Target, oxidized purine nucleoside triphosphate hydrolase: MDVSLCLIVRREDGKIRHVLLAMKKRGFGRGWWNGSGGKIEKNETVEQCAVRETGEEIGLTISESHLKKAGVIDFFFPSNPEWDQRMHVYLVGSWQGEPAETEEMRPKWFRTEEVPYNEMWPTDAYWLPQVLEGKMVTGSFTIGEDYQIFKNRIKEVKSLE

Starting design, a 63-residue minibinder: MSELIEQQKKYLKEDLSPEQYEKAVKELDSFLSKNPNVSKKNLQQATFLIKQKFSDDTDFILF

Predicted starting complex, target first:
């Protein structure tokens, strides 16, 4: 299945200095920080999903024209292949509104050097630092029968189509 | 470690039926026996995925 992930960022001197993350307050992944995102709905593009989920989860209005694609990452689960996902990563540096806490999510700004990787999915530490340095990435993770990263293949690329 | 494990079992109990919970705890105990030195973060990841495996909810994303 295809999923979108949107990272709201602040740049200083052309470099990303802050990223907005939201803590999941309940349900699956409770207590961990993420960007805004979700599954692509029927008749929806990945870009439309990024816009919709960002509004729903953190209260920000963003434009599709301001989305910059930063990654395409596959997740494979050989023991549960129905969980296989393709994550489309977007950066956004322009938005309207203020981040809003809901019953589901608590948004917070982090300096890039203070991103709480120990409170995020273990896979994020393999790709998010490069994206926050301004790189585009592609690749995959394989999650083994022991629920751990069995294989990762993340690489920088010059373009994503 | 025993406090951390109890926290994971409390998390598993949320939103699972008693039968689903028993299966999830059995799976978690098996995981722990094979991974006695697992980190907090890796234990949390395993617990999230175990809960999903025995949940009726098929709709989740990994990030």
């Amino acid at each position: 299945m295809d999923v979108s992930l949107c990272l709201i960022v602040r740049r200083e001197d052309g470099k990303i200095r802050h990223v907005l993350l939201a803590m999941k307050k309940r349900g699956f992944g409770r207590g961990w920080w993420n960007g805004s995102g979700g599954k692509i709905e029927k008749n929806e593009t990945v870009e439309q999903c990024a816009v919709r989920e960002t509004g729903e989860e953190i209260g920000l209005t963003i434009s599709e024209s301001h989305l910059k694609k930063a990654g395409v990452i596959d997740f494979f689960f050989p023991s549960n292949p129905e969980w296989d996902q393709r994550m489309h990563v977007y950066l956004v540096g322009s938005w309207q509104g203020e981040p809003a806490e809901t019953e589901e999510m608590r948004p917070k700004w982090f300096r890039t050097e203070e991103v709480p990787y120990n409170e995020m999915w273990p896979t994020d530490a393999y790709w998010l630092p490069q994206v926050l340095e301004g790189k585009m990435v592609t690749g995959s993770f394989t999650i083994g029968e022991d629920y751990q990263i069995f294989k990762n293949r993340i690489k920088e690329v010059k373009s994503l189509e | 470690m025993s406090e951390l494990i109890e926290q994971q079992k409390k998390y598993l109990k949320e939103d699972l039926s008693p039968e689903q919970y028993e299966k999830a705890v059995k799976e978690l105990d098996s995981f722990l026996s094979k991974n006695p030195n697992v980190s907090k973060k890796n234990l949390q990841q395993a617990t999230f995925l175990i809960k999903q495996k025995f949940s009726d909810d098929t709709d989740f994303i990994l990030f």

The site is rich in aromatic rings: the target's F28, W32, F75, F77, W83, W121 and Y147. The binder lays helix 3 across it and extends its C-terminal tail to the target strands bearing V3, L5 and M87. Every structure and verdict on binding here is computed, and none is measured. Replaced residues always belong to the binder, and the partners they touch to the target.

## Candidate 1: loop and helices

E14R/E27D/Q44M/F48L alters a salt bridge to target R30, a hydrogen bond to Y147, and contacts around W32. It scores far below the starting design. Positions 27, 44 and 48 keep their partners, but R14 brings positive charge beside R30, so repulsion is a likely contributor.

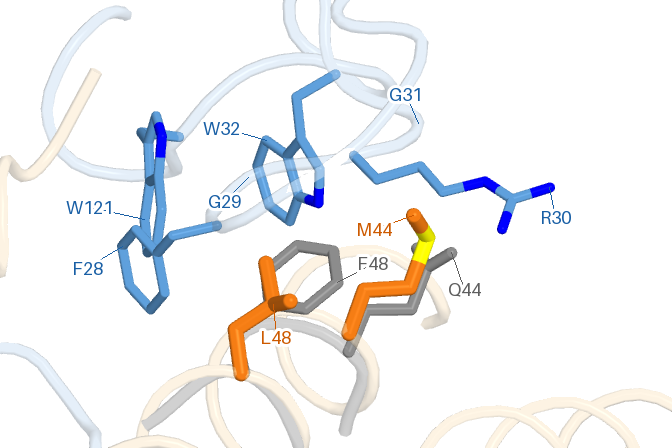
F48L and Q44M near target F28, W32 and W121, with old side chains gray, new ones orange and target residues blue. Each close-up shows one of several predicted models, with close polar atoms joined by dashes; the description keeps to bonds found in a majority of the models.

## Candidate 2: positions 42, 61 and 62

N42K/I61L/L62S changes a hydrogen-bond partner of target Q148 and tail residues touching V3, G38, F75, F77 and W121. The model finds it less likely to bind. K42 loses the side-chain bond, L61 shifts to W83, and S62 leaves the aromatic cluster, probably being too small and polar for it.

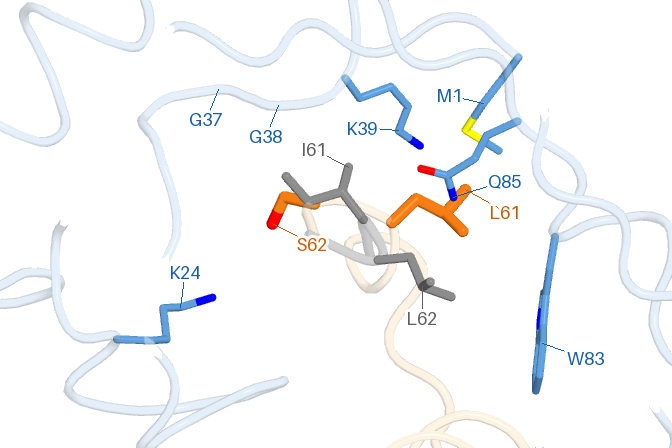
I61L and L62S near target G38, K39 and W83.

## Candidate 3: the tail's end

I61A/F63V shrinks residues that meet target V3 and G38, and V3, S4, L5 and M87, respectively. The pair is predicted to be advantageous and becomes the current lead. A61 touches V3 and K39, V63 reaches G37 and G38, and the binder's L62 gains a backbone hydrogen bond to N34. Smaller side chains may let the tail settle closer.

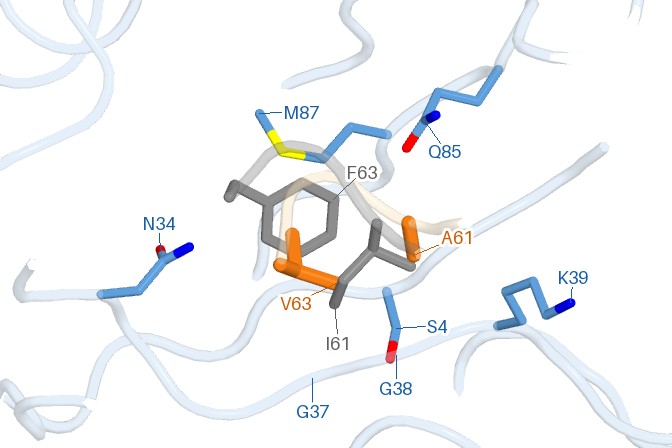
F63V and I61A near target G37, G38, K39 and M87.

## Candidate 4: along helix 3

K41F/F48Q/Q52F replaces residues lying against target W32 and P122, F28 and W121, and W83, respectively. The predicted damage is large. Q48 bonds to the backbone of G29 and R30, and F52 adds F28, but F41 leaves W32 and the binder's L62 loses its bond to W121. No single cause stands out.

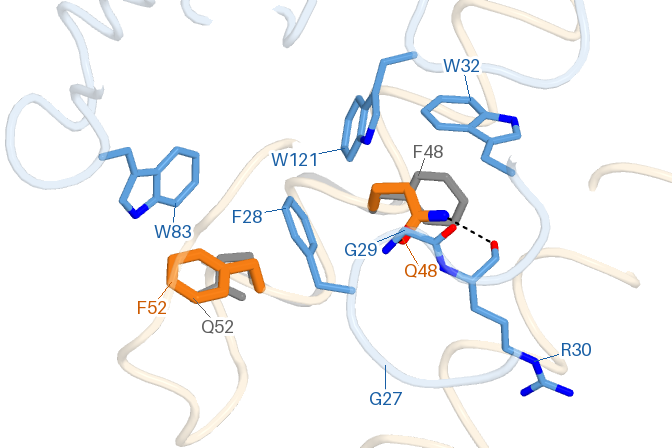
F48Q and Q52F near target F28, G29, R30 and W83.

## Candidate 5: positions 48, 49 and 60

In F48H/L49A/F60Y, both original phenylalanines touch target F28, and the leucine meets F77, W83 and Y147. The candidate scores below the current lead. H48 and Y60 lose F28, while A49 falls short of F77. Thinner cover over these rings may outweigh Y60's new backbone bond to Q85.

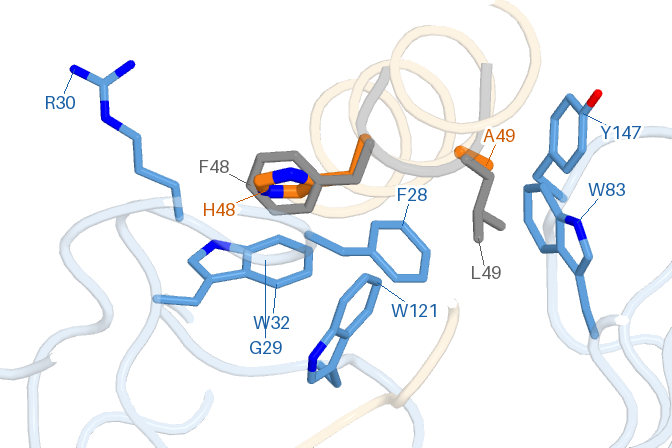
F48H and L49A near target F28, W83 and Y147.

## Candidate 6: the last two residues

L62Q/V63N puts amides where hydrocarbon meets target F75 and W121, and V3, L5 and M87. By the model, binding becomes less likely. Q62 stays against the rings, while N63 bonds to the S4 backbone but loses V3 and M87. That bond probably cannot repay the cost of burying polar groups.

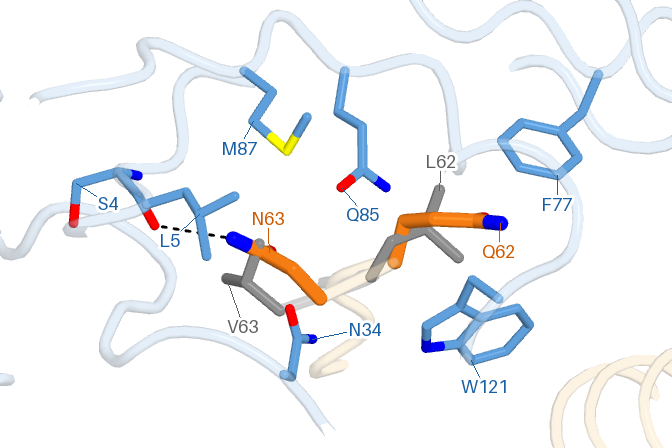
L62Q and V63N near target S4, L5, M87 and W121.

## Candidate 7: positions 31, 49 and 61

F31Q/L49D/A61K changes contacts with target D146, the F77 and W83 rings, and V3 and K39, respectively. It scores far below the current lead, and the model cannot place the binder reliably. Burying D49 among rings and setting K61 beside target K39 are plausible penalties, though neither can be confirmed.

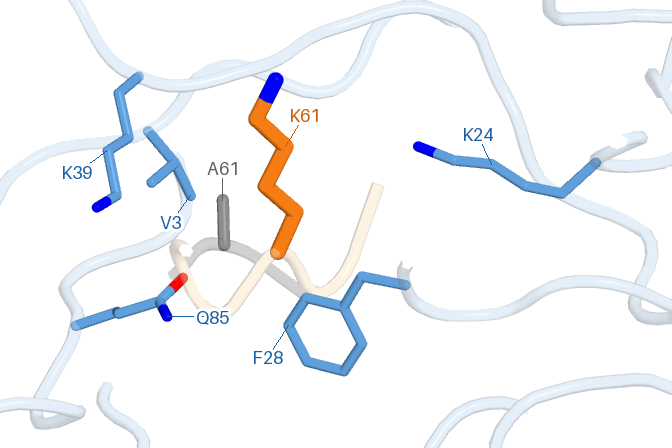
A61K near target V3, K24 and K39.

## Candidate 8: two tyrosines

E14Y/A46Y replaces the salt-bridge partner of target R30 and an alanine against Y147. This is predicted to be severely damaging. Y14 touches R30 without pairing charges. Y46 reaches D146 and Y147, while the binder's E27 and F31 lose those partners, suggesting that the added bulk displaces helix 2.

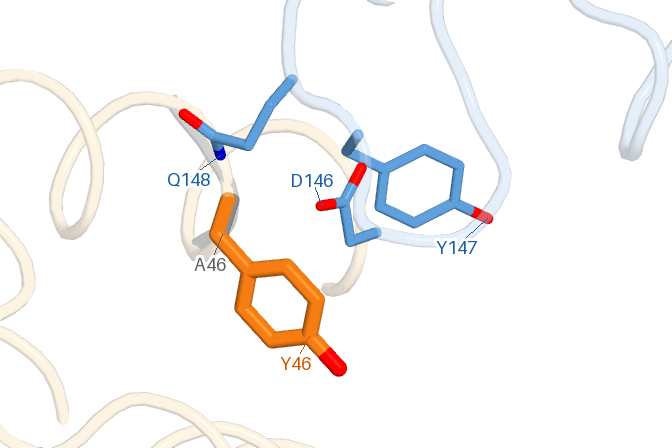
A46Y near target D146, Y147 and Q148.

## Candidate 9: positions 31, 49 and 58

F31V/L49F/T58I alters a contact with target D146, the leucine among F77, W83 and Y147, and a loop residue with no stable partner. The set is predicted to be tolerated, without clear gain, and is not kept. F49 adds F28 and W121, V31 switches to Y147, and I58 stays free. Gains and losses may cancel.

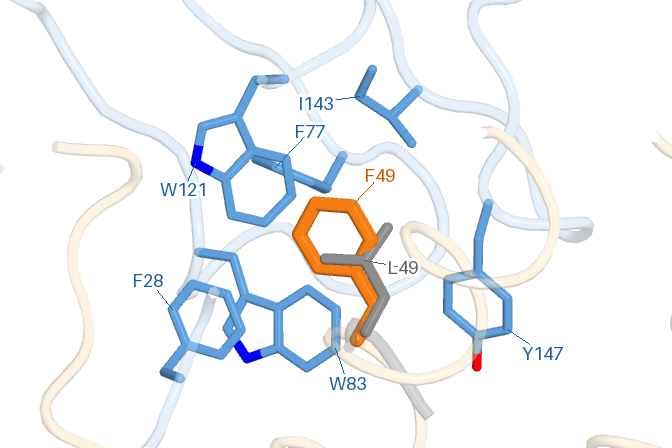
L49F amid target F28, F77, W83, W121 and Y147.

## Candidate 10: polar contacts

Y11H/E14P/N42Q/D59N changes hydrogen-bond partners of target G27 and Q148, and salt-bridge partners of R30 and K39. The result scores below the current lead. Both bridges vanish, H11 loses the G27 bond, and Q42 bonds to Q148 only through its backbone. These peripheral links probably matter collectively.

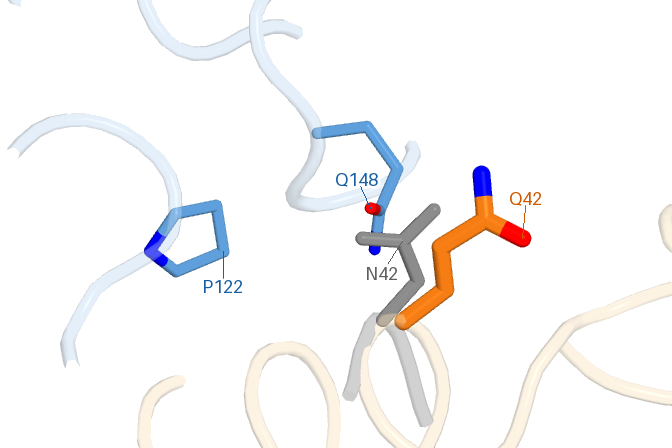
N42Q near target P122 and Q148.

## Candidate 11: positions 41, 46 and 52

K41W/A46V/Q52V replaces residues against target W32, N118 and P122, against Y147, and against W83, respectively. The model rates it far less likely to bind. The valines keep their partners, but W41 leaves N118 and P122 for G31, and the R30 salt bridge breaks. The bulky indole may force the altered pose.

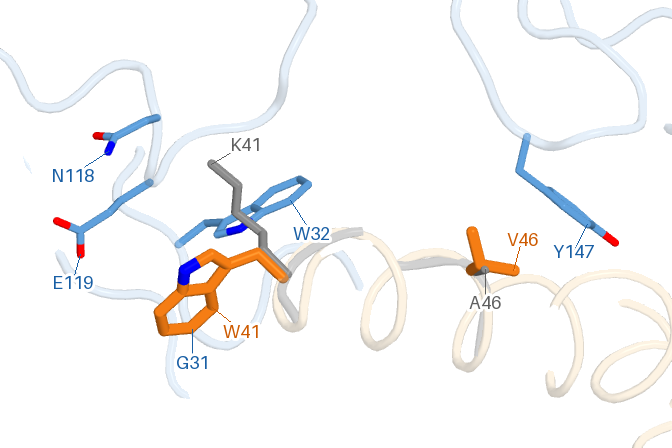
K41W and A46V near target W32, N118 and Y147, with the old binder laid onto the new pose.

## Candidate 12: the face of helix 3

K41Q/Q44K/F48Q/L49F changes three residues touching target W32, plus the leucine among F77, W83 and Y147. It scores above the current lead and takes its place. Q41 bonds to the backbone of Y117 and M120, Q48 to that of G29 and R30, and K44 lies against W32. F49 adds F28, W121 and I143. Since Q48 and F49 each appeared earlier in sets that brought no gain, the benefit may depend on the combination.

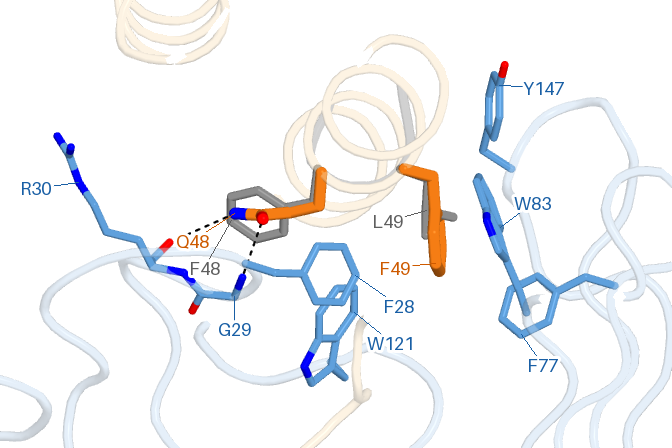
F48Q and L49F near target G29, R30, F77 and W121.

## Candidate 13: helix 3 and tail

N42D/Q45W/K53Q/L62Y alters hydrogen-bond partners of target Q148 and Y147, a contact with W83, and the leucine against F75, F77 and W121. It is predicted to be heavily damaging. W45 reaches I143, Q53 bonds to Y147 and Y62 to T123, but D42 loses Q148 and the binder's E27 loses Y147. The larger rings may disturb the overall seating.

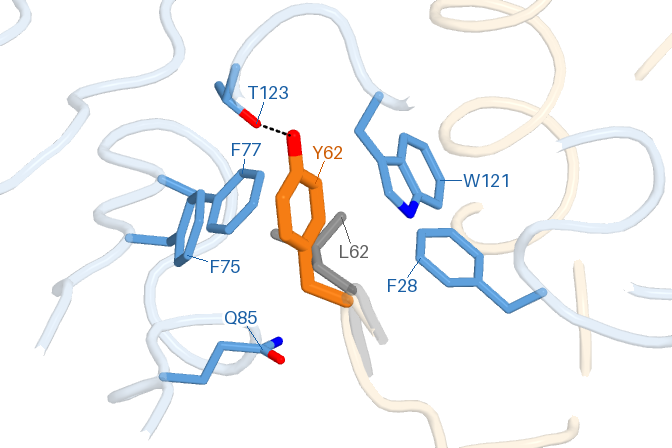
L62Y near target F75, W121 and T123.

## Candidate 14: positions 42 and 63

N42I/V63Y replaces the amide bonded to target Q148 and the valine against V3, G37 and G38. Binding is less likely, by the model. I42 forms no hydrogen bond to Q148, and Y63 turns toward F75 and W121, bonding to D124. The new contacts apparently do not make up for the old.

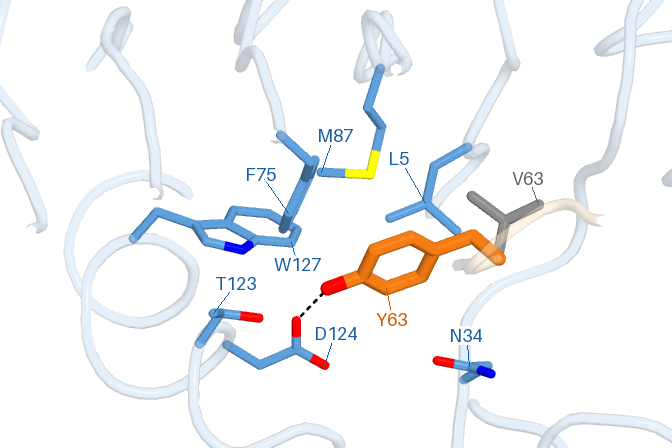
V63Y near target L5, F75 and D124.

## Candidate 15: positions 27 and 49

E27D/F49I shortens a hydrogen-bond partner of target Y147 and removes the ring nested in the aromatic cluster. The pair scores level with the current lead, which stays. D27 keeps its bond, and I49 retains F28, W83 and Y147 but loses F77, W121 and I143. A sizeable aliphatic group seems adequate here.

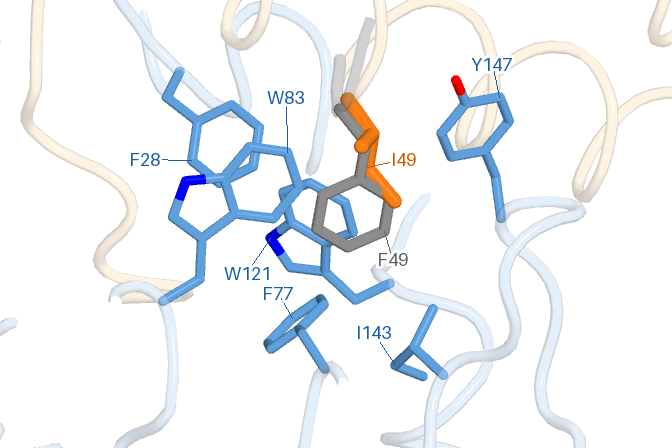
F49I amid target F28, F77, W83 and Y147.

## Candidate 16: positions 45 and 59

Q45L/D59Y replaces a hydrogen-bond partner of the target's Y147 backbone and the salt-bridge partner of K39. It falls far below the current lead in predicted binding. L45 still meets W121 and P122 but cannot make the bond, and Y59 only grazes K39. Either lost polar link could contribute.

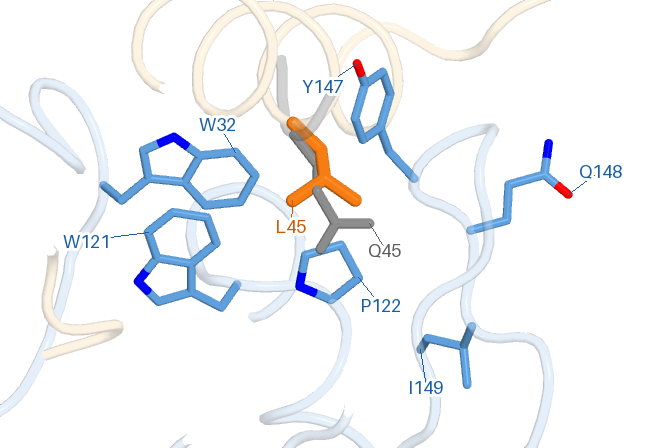
Q45L near target W121, P122 and Y147.

## Candidate 17: positions 50, 59 and 62

I50Y/D59E/L62I changes residues touching target Y147, K39, and the F75 cluster, respectively. The replacements are predicted to be tolerated, and the current lead stands. Y50 still meets Y147, E59 keeps the salt bridge, and I62 holds F75 and W121 while losing F28 and F77. Preserving charge and hydrophobic character probably suffices.

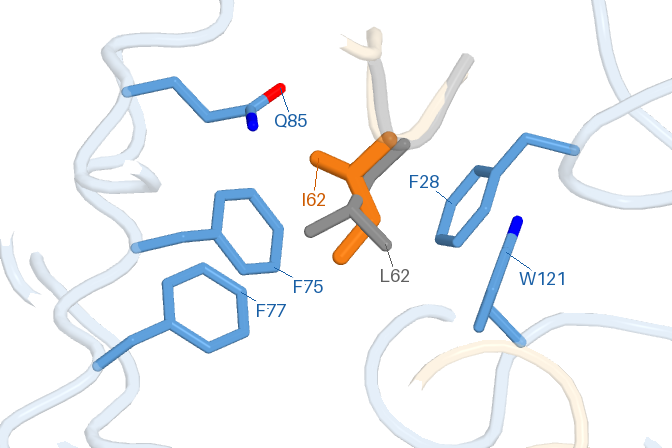
L62I near target F75, F77 and W121.

## Candidate 18: the base of the tail

T58D/D59P/F60P replaces a free threonine, the salt-bridge partner of target K39, and a ring against F28 and W83. The model finds it more likely to bind, making it the current lead. D58 only brushes K39. P59 meets M1, E82 and W83 and bonds to K39 through its backbone, while P60 keeps both rings and gains a backbone bond to Q85. The prolines may stiffen the tail in a suitable shape, making the bridge dispensable.

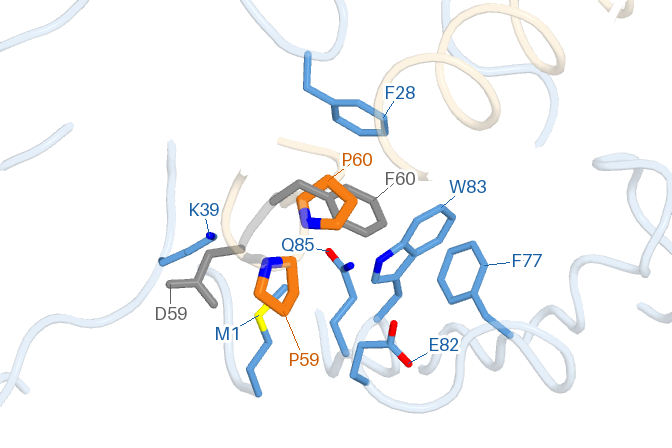
F60P and D59P near target K39, W83 and Q85.

## Candidate 19: glutamines and an alanine

Q41I/Q45Y/A46L/Q48F replaces the alanine against target Y147 and the glutamines bonded to the backbone at Y117 and M120, Y147, and G29 and R30. It scores far below the current lead. Y45 reaches I149 and F150, and I41 and F48 gain W32, but all those hydrogen bonds disappear. Extra hydrophobic contact seems a poor substitute.

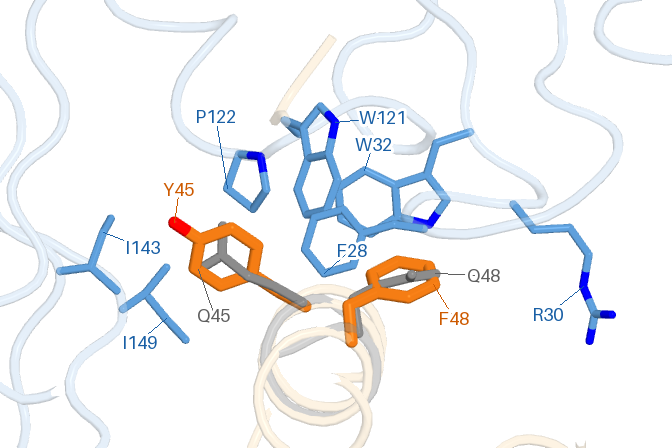
Q45Y and Q48F near target W32, W121 and I149.

## What the target asks of a binder

The best design is candidate 18, which carries forward the replacements of candidates 3 and 12 and is predicted to bind far better than the start.

Final design: MSELIEQQKKYLKEDLSPEQYEKAVKELDSFLSKNPNVSKQNLKQATQFIKQKFSDDDPPALV

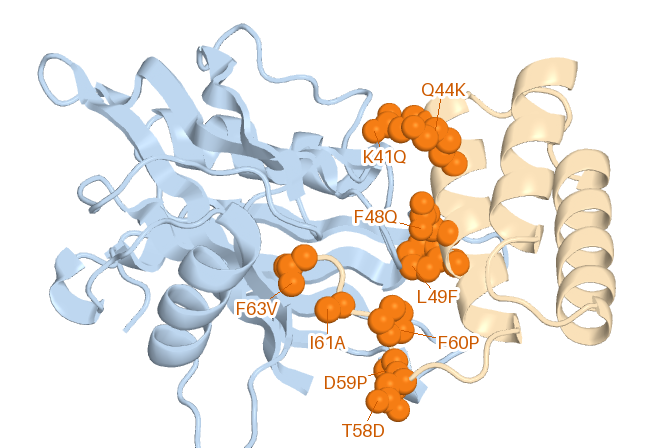
The final complex, with the target pale blue, the binder pale orange and side chains that differ from the start as orange spheres.

The predictions favor a hydrophobic center held by hydrogen bonds, though grouped replacements leave each position's share uncertain. Binder position 49 suits phenylalanine or a sizeable aliphatic residue against target W83 and Y147, and position 62 suits leucine or isoleucine against F75 and W121. Around them, the model favors glutamines at 41, 45 and 48 to bond with the target's backbone, N42 for target Q148, and an acid at 14 for target R30. In the tail it favors prolines at 59 and 60, followed by compact A61 and V63.

The predictions disfavor bulk at binder positions 41, 45 and 46, polar side chains at 62 and 63, a tiny or charged residue at 49, and positive charge facing target R30. Even on this aromatic surface, added rings are seldom predicted to help when hydrogen bonds are lost in exchange.